Mutations in a minibinder against an Rrf2 family transcriptional regulator

Target, the Rrf2 family regulator from Lactobacillales (possibly a single domain): MAFSVAFSQALEIVGYVNAKANAEHYDYLGIQKISEMLNIPVPSIKKISGVLKKTGILDSKTGINGGLRLARAPEAISVYDVFVAIEGTAPIFQVHTDINRQAFVNQAKIDRWLQAGTAVLGQAETAMLQVFKKTSIADLDRI

Starting binder, 77 residues: NNIESDFREILRAFFSFLRAIASGDLDGRRARDFLRRLERLFERALSSTSDEGVRALLREMMDWFLSMVQRHIRKNQ

Structure prediction before any mutation:
Amino acid sequence: MAFSVAFSQALEIVGYVNAKANAEHYDYLGIQKISEMLNIPVPSIKKISGVLKKTGILDSKTGINGGLRLARAPEAISVYDVFVAIEGTAPIFQVHTDINRQAFVNQAKIDRWLQAGTAVLGQAETAMLQVFKKTSIADLDRI
Amino acid sequence: NNIESDFREILRAFFSFLRAIASGDLDGRRARDFLRRLERLFERALSSTSDEGVRALLREMMDWFLSMVQRHIRKNQ
Repeated sequence: MAFSVAFSQALEIVGYVNAKANAEHYDYLGIQKISEMLNIPVPSIKKISGVLKKTGILDSKTGINGGLRLARAPEAISVYDVFVAIEGTAPIFQVHTDINRQAFVNQAKIDRWLQAGTAVLGQAETAMLQVFKKTSIADLDRI
Repeated sequence: NNIESDFREILRAFFSFLRAIASGDLDGRRARDFLRRLERLFERALSSTSDEGVRALLREMMDWFLSMVQRHIRKNQ
């Protein structure tokens, strides 16, 4: 898969926290509530939110009134910020270039095939990442 | 529509569903309506491109969006 489950769940958590803040006035949204409403296990939310806190996307508070909130205004959080926090900067599609090229009779042909596949995936990744960079969490509320 | 517009529209649909969950405004029928609308958006986007890299990305996005919506439908049945 090009995307990890962690990235899609990070988008769910950030999107839900943002939507809840817009619909209700609250300081922090409890992790148990997030788990219940999104059907994401608490351990997964804790792991993902830990990464998002370290990268300045979410803020947290401990205790019975604690939970998660956006660390910055939704206008200041891009979808790209979430993507990089979870996935890093590695290519989204990785063509396995560790294929045993010596097992193929026509090694020049397999090299051209791998290069063509990498170029196609690179163009698609670039287009998607440009959308992510230009799209804030606030932009996604304007539907 | 170009492909950037399609990616953005899909993201907006994804967040629209999250807003419905957050507002408590989503029952099983409305979740199925969201699923049908999301499927139509993906079908349109897939039909508008022959680029296999773009199509692969769209299928990945479709899989996690549909999974999210279906989890909600199953929980509320």

The site was largely helical and drew on both ends of the target chain. Binder helix 1 lay against target Leu11, Glu12, Gly15 and Tyr16 and a hydrophobic patch including Met128, Val131, Phe132 and Leu140. Binder helix 3 covered the target's N-terminus around Phe3 and reached Glu36. All structures and changes in binding described here came from computation, not experiment. Mutations refer to the binder, and each trial was compared with the baseline, the best design up to that point.

1. R12D with L18W was expected to hurt greatly, and no reliable complex was modelled. Binder Arg12 had rested on target Leu140 and Ile143, and binder Leu18 on target Glu12 and Gly15. Aspartate shortened one side chain and reversed its charge, while tryptophan greatly enlarged the other. Either could have been responsible.

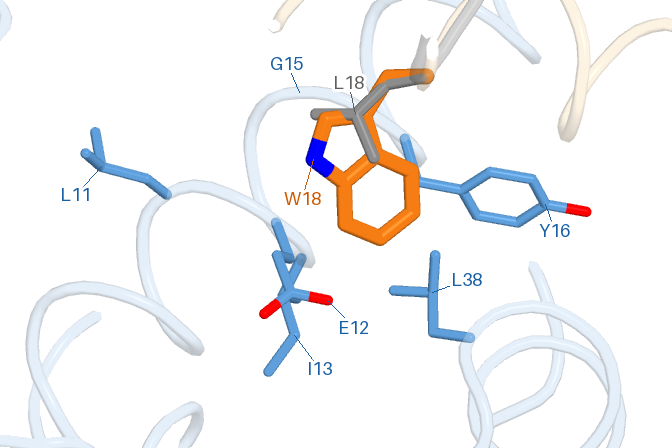
L18W laid onto the baseline pose near target Glu12, Gly15 and Tyr16, with the old side chain gray, the new one orange and target residues blue. In every panel, a dashed line is a polar contact in that particular model; the description keeps to bonds found in a majority of the models.

2. With A22G and L57N, computed binding went down sharply and the binder's placement became uncertain. Binder Ala22 had touched target Tyr16, Ala19 and Lys20, and binder Leu57 had packed against target Phe3, Phe93, Ala124 and Met128. Glycine tends to loosen a helix and asparagine suits greasy surroundings poorly, but their effects could not be separated.

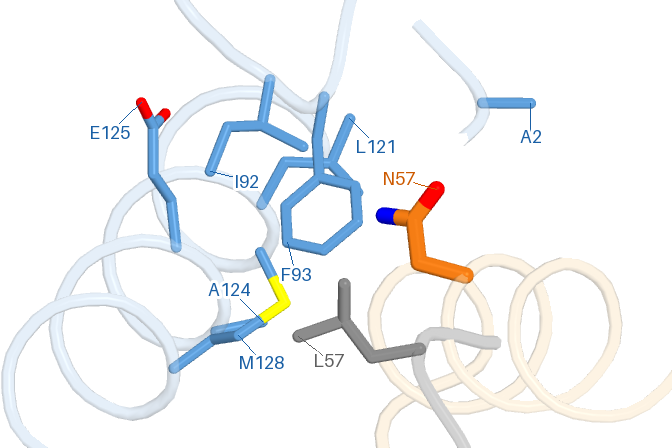
L57N beside target Phe93, Ala124 and Met128.

3. The pair R8S and F14Y was expected to give a far weaker binder, with no dependable pose. Binder Arg8 had only grazed the target around Thr135, whereas binder Phe14 had packed against target Leu11 and Glu12. Burying a new hydroxyl there may have been costly, although the serine could also have contributed.

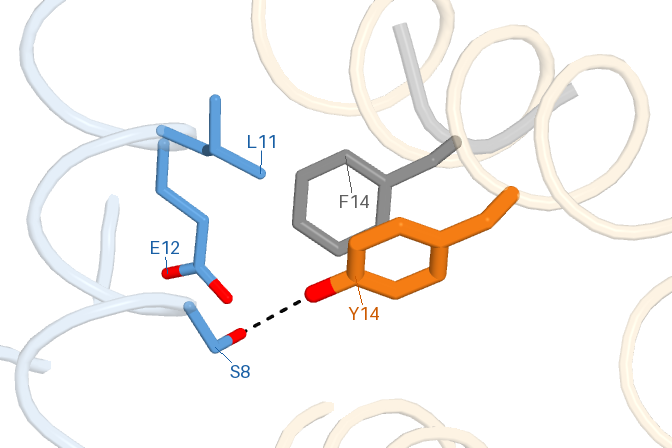
F14Y beside target Ser8, Leu11 and Glu12.

4. The predicted effect of F15Y was strongly negative, and the complex could not be modelled with confidence. Binder Phe15 had occupied a nonpolar pocket formed by target Leu11, Gly15, Ile137 and Leu140. Tyrosine added only a hydroxyl, which presumably gave up water without finding a suitable partner.

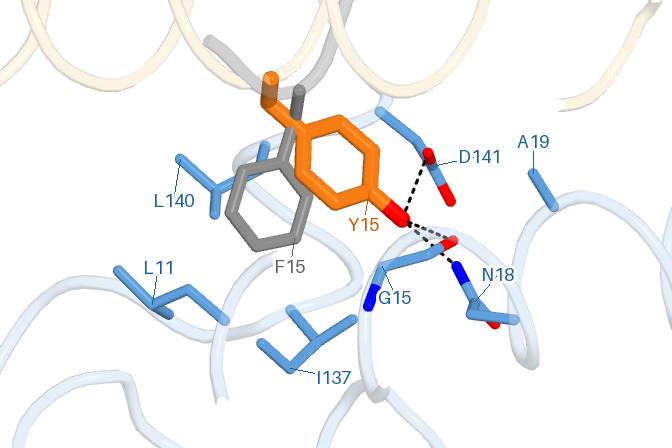
F15Y among target Leu11, Gly15, Ile137 and Leu140.

5. L18I raised computed binding greatly and became the baseline. In helix 1, Ile18 kept leucine's contacts with target Glu12 and Gly15 and added Tyr16. Binder Ile21 also gained target Leu38 and binder Arg71 gained target Asn39, although binder Leu11 left target Leu140. Since the two side chains are isomers, the benefit probably came from shape, with the earlier branch fitting the target helix better.

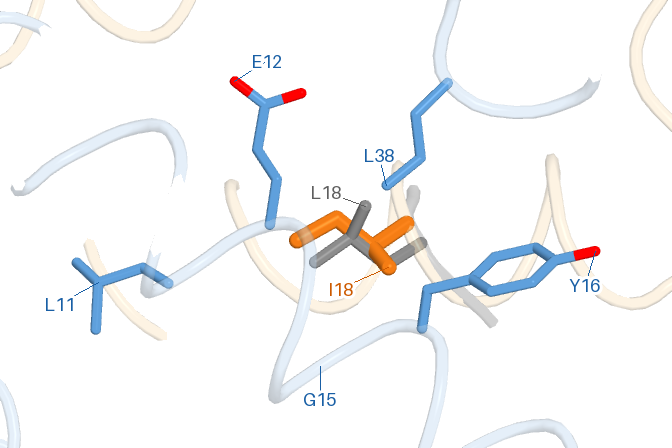
L18I against target Glu12, Gly15 and Tyr16.

6. Computed binding went down steeply with L11S, which left no credible pose. Binder Leu11 had packed against target Phe132 in the hydrophobic patch. A small, polar serine probably could not cover that aromatic surface.

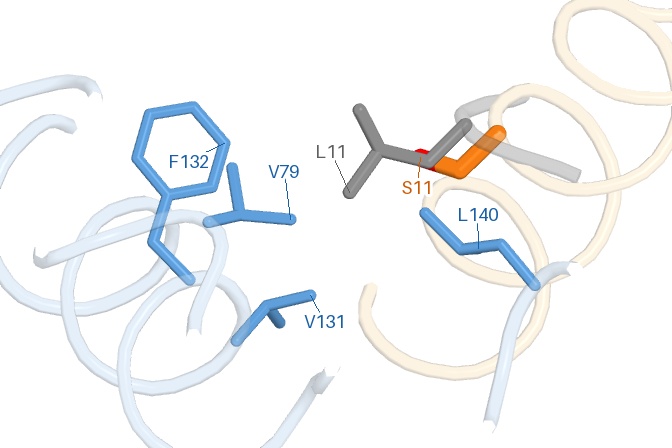
L11S laid onto the baseline pose near target Val131, Phe132 and Leu140.

7. E60V was expected to hurt. In helix 3, Glu60 had lain along target Met1, Ala2 and Phe3 and hydrogen-bonded to the Ala2 backbone. Valine touched target Phe3 and Phe93 but could not make that bond, and binder Arg19 and Arg71 also lost contacts. The missing bond may have mattered, as may valine's modest helix propensity.

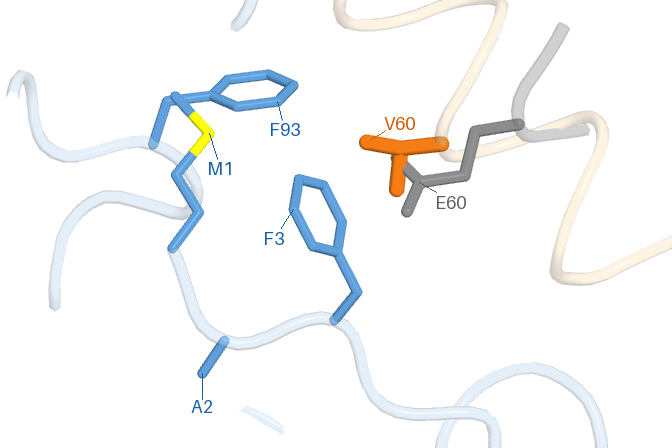
E60V near target Met1, Ala2, Phe3 and Phe93.

8. The F7N variant was expected to be a much weaker binder. Binder Phe7 had spanned target Met128 and Val131, whereas asparagine reached only Val131. Binder Lys75 also lost its hydrogen bond to the target Glu36 backbone. A short amide was probably a poor substitute for a broad ring on this nonpolar surface.

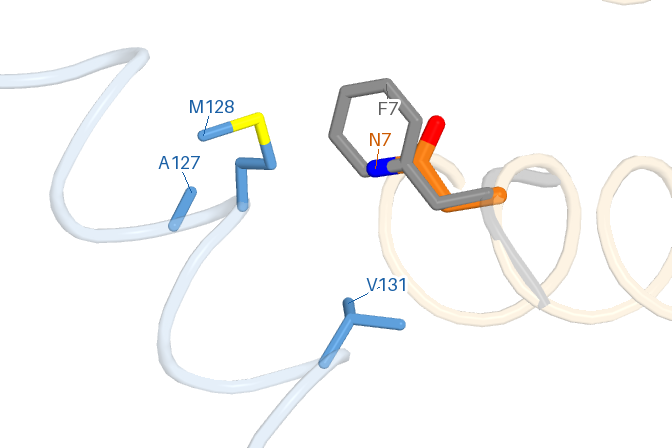
F7N beside target Ala127, Met128 and Val131.

9. R12K had a negative predicted effect. Binder Arg12 had packed against target Leu140 and Ile143, and lysine retained only Ile143. Both residues are positive, so charge alone did not appear sufficient, and arginine's reach and flat guanidinium group may have counted.

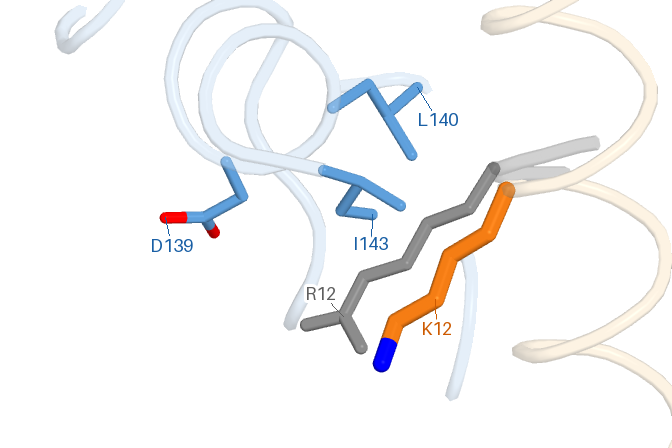
R12K near target Asp139, Leu140 and Ile143.

10. L11R was expected to hurt severely, and no convincing complex emerged. It replaced the leucine facing target Phe132 with a long, charged side chain. Taken with the serine result, this suggested that the patch needed nonpolar cover, which length alone could not provide.

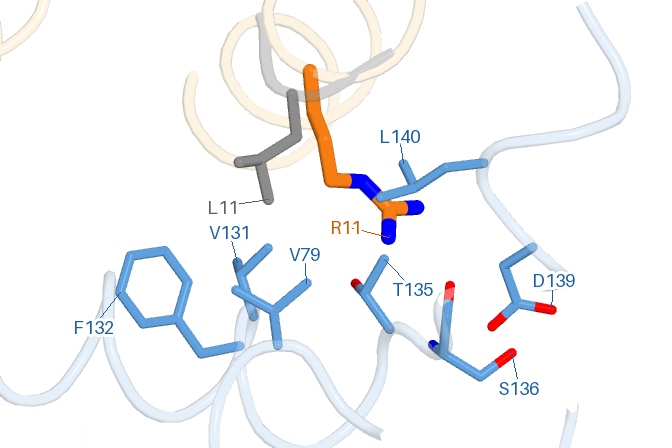
L11R laid onto the baseline pose near target Val79, Phe132 and Leu140.

11. With W64L, computed binding went up, and the mutation joined L18I in the baseline. In helix 3, Trp64 had contacted target Phe3, Phe7 and Ser8. Leucine gave up Phe7 but added Met1, Ser4 and Val5. Meanwhile, binder Arg8 formed a hydrogen bond to target Thr135, binder Arg12 formed one to the target Asp139 backbone, and binder Leu11 regained target Leu140. Binder Arg71 lost its contacts with target Leu38 and Asn39. Replacing the rigid ring may have let both helices settle differently.

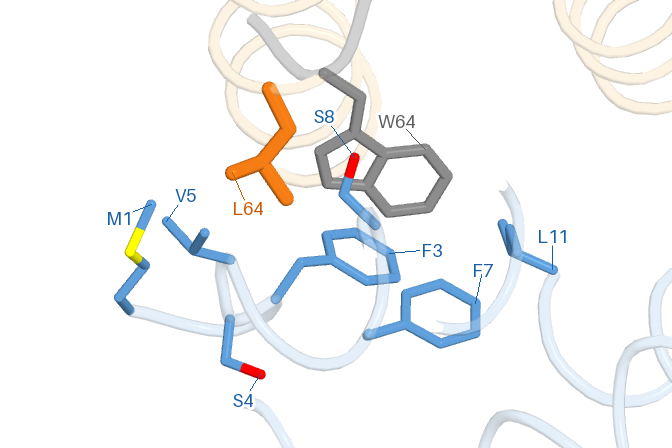
W64L against target Met1, Phe3, Ser4, Val5 and Ser8.

12. K75L left computed binding about the same, and the baseline stood. Near the end of helix 3, Lys75 had hydrogen-bonded to the target Glu36 backbone and touched Asn39. Leucine kept only the latter contact, and the bond from binder Arg8 to target Thr135 also disappeared. These polar links apparently added little, perhaps because water competed for them.

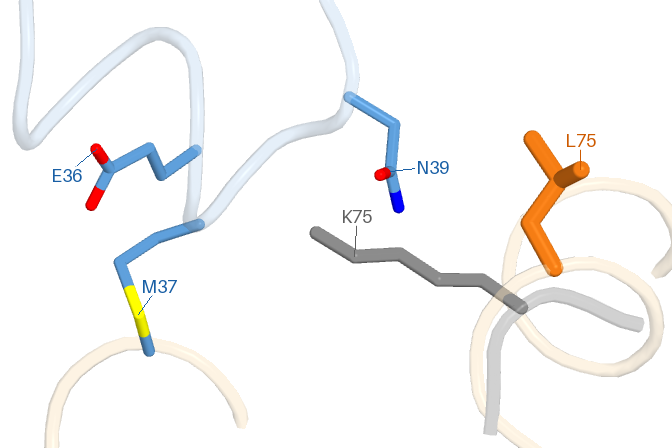
K75L near target Glu36, Met37 and Asn39.

13. The predicted effect of A22V was large and negative. Binder Ala22 had sat against target Tyr16 and Lys20, with its backbone hydrogen-bonded to Lys20. Valine kept the packing and added target Ala19, but lost the bond. Its extra bulk may have displaced the backbone at this close approach.

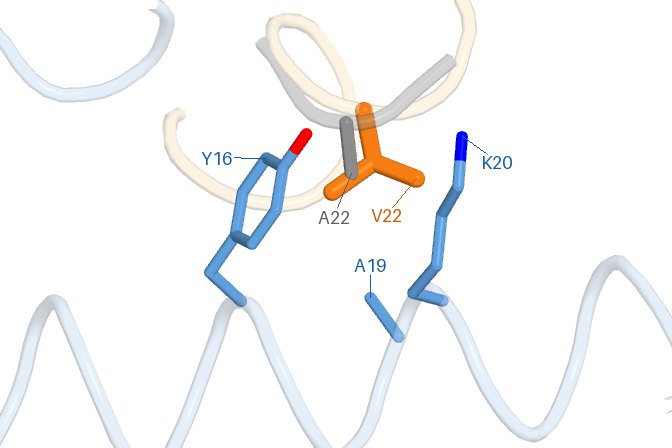
A22V beside target Tyr16, Ala19 and Lys20.

14. I18W was expected to make a far weaker binder and yielded no trustworthy pose. Binder Ile18 had fitted over target Gly15, between Glu12 and Tyr16, a hollow probably too shallow for an indole ring. Tryptophan here might therefore have been enough to explain the first trial, although R12D was never tested alone.

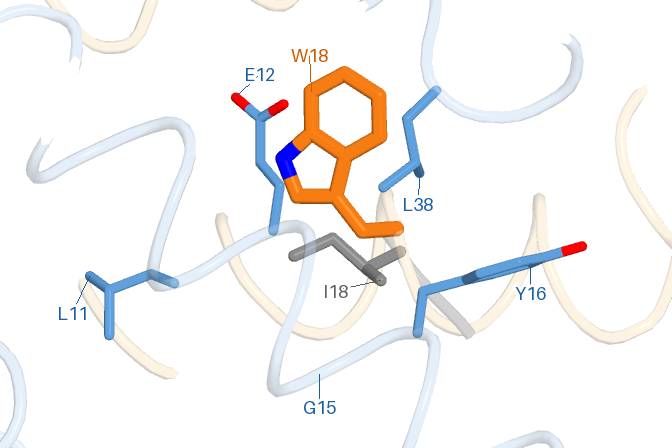
I18W near target Glu12, Gly15, Tyr16 and Leu38.

15. Together, L11M and R12Y lowered computed binding. Binder Met11 touched target Val79 in place of Phe132 and Leu140. Binder Tyr12 kept target Leu140 and Ile143, added Arg142, and moved the backbone hydrogen bond from Asp139 to Arg142. Binder Arg8 lost its bond to target Thr135. Uncovering target Phe132 was a plausible cost, but neither mutation was isolated.

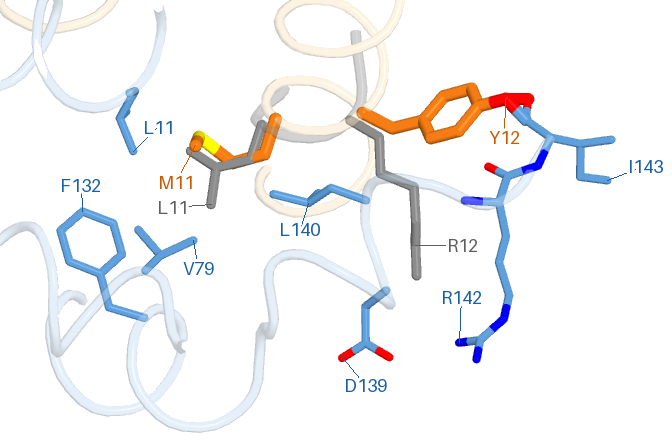
L11M and R12Y near target Val79, Phe132, Leu140, Arg142 and Ile143.

16. The predicted effect of F15W with E60G was roughly neutral, and neither was kept. Binder Trp15 retained phenylalanine's pocket contacts, added target Val14 and hydrogen-bonded to target Asp141. Binder Gly60 lost glutamate's bonds to the target Ala2 and Phe3 backbone and scarcely met the target. A gain may have offset a loss, or both may have been minor. The pocket accepted a larger ring, so tyrosine's earlier difficulty more likely lay in its hydroxyl than its size.

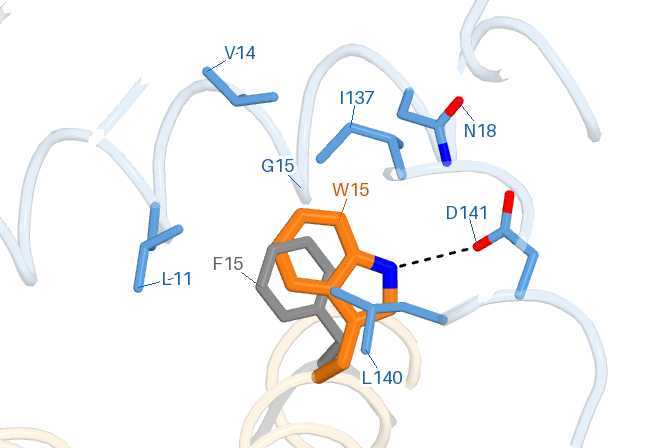
F15W among target Leu11, Val14, Gly15, Leu140 and Asp141.

17. Computed binding went down a long way with L64F. Phenylalanine kept target Phe3, Ser4 and Val5 but lost leucine's contacts with Met1 and Ser8. Binder Phe7 gained target Ala127, while binder Leu11 and Arg12 both left target Leu140 and binder Arg8 lost its bond to target Thr135. Leucine had now outperformed both aromatic residues, suggesting that flat rings fitted this spot less well.

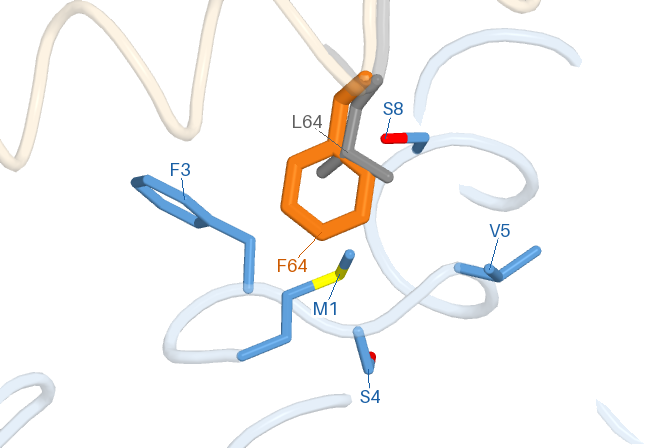
L64F against target Phe3, Ser4 and Val5.

18. E60Q was expected neither to help nor to hurt appreciably, and was not retained. Binder Gln60 preserved the hydrogen bonds to the target Ala2 and Phe3 backbone, though not glutamate's packing along the N-terminus. The negative charge thus seemed dispensable, since an amide can also accept hydrogen bonds.

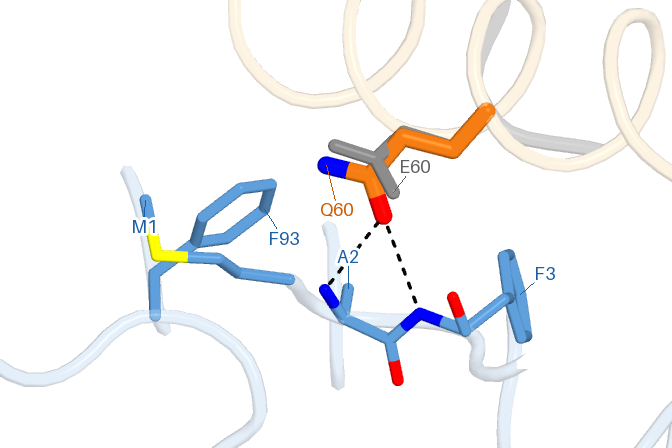
E60Q near target Met1, Ala2 and Phe3.

19. V54M with H72Q was expected to give a stronger binder and became the baseline. Binder Met54 packed against target Ala124, as valine had. Binder Gln72 replaced histidine's packing on target Leu38 with a hydrogen bond to its backbone. Binder Arg71 regained target Leu38 and Asn39, and binder Leu57 gained target Glu125, while binder Glu60 lost its packing on target Ala2. Better helix propensity or the new bonds could have contributed, and neither mutation could be credited alone.

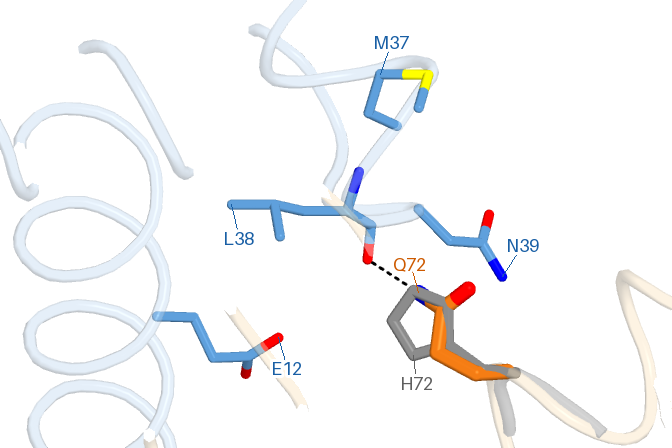
H72Q near target Met37, Leu38 and Asn39.

The best design carried L18I, V54M, W64L and H72Q. It had a confidently modelled interface and was expected to be a far stronger binder than the starting design.

Final binder: NNIESDFREILRAFFSFIRAIASGDLDGRRARDFLRRLERLFERALSSTSDEGMRALLREMMDLFLSMVQRQIRKNQ

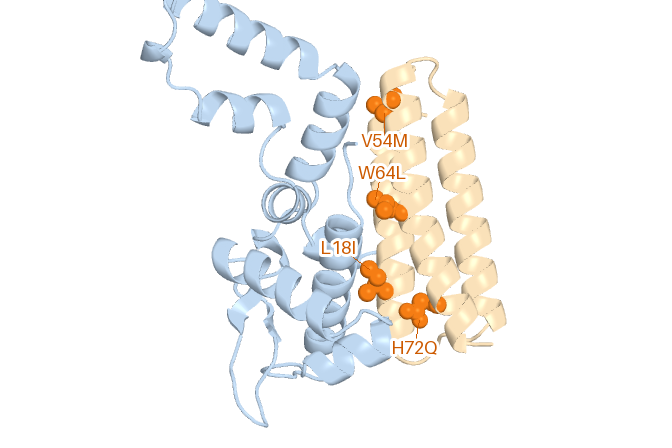
The final complex, with the target pale blue, the binder pale orange and side chains that differ from the start as orange spheres.

Overall, the predictions favored a closely fitted hydrophobic face on binder helix 1: Phe7 over target Met128 and Val131, Leu11 against target Phe132, and phenylalanine, or possibly tryptophan, at position 15 beside target Ile137 and Leu140. They preferred isoleucine at binder position 18, over target Gly15, alanine at 22 and arginine at 12. On helix 3 they favored leucine at 64 against the target's N-terminus, glutamate or glutamine at 60, and Met54 paired with Gln72, while position 75 was more permissive. The substitutions they disfavored were polar or charged residues at binder positions 7 and 11, tyrosine at 15, tryptophan at 18, lysine at 12, valine at 22 or 60, and aromatic rings at 64.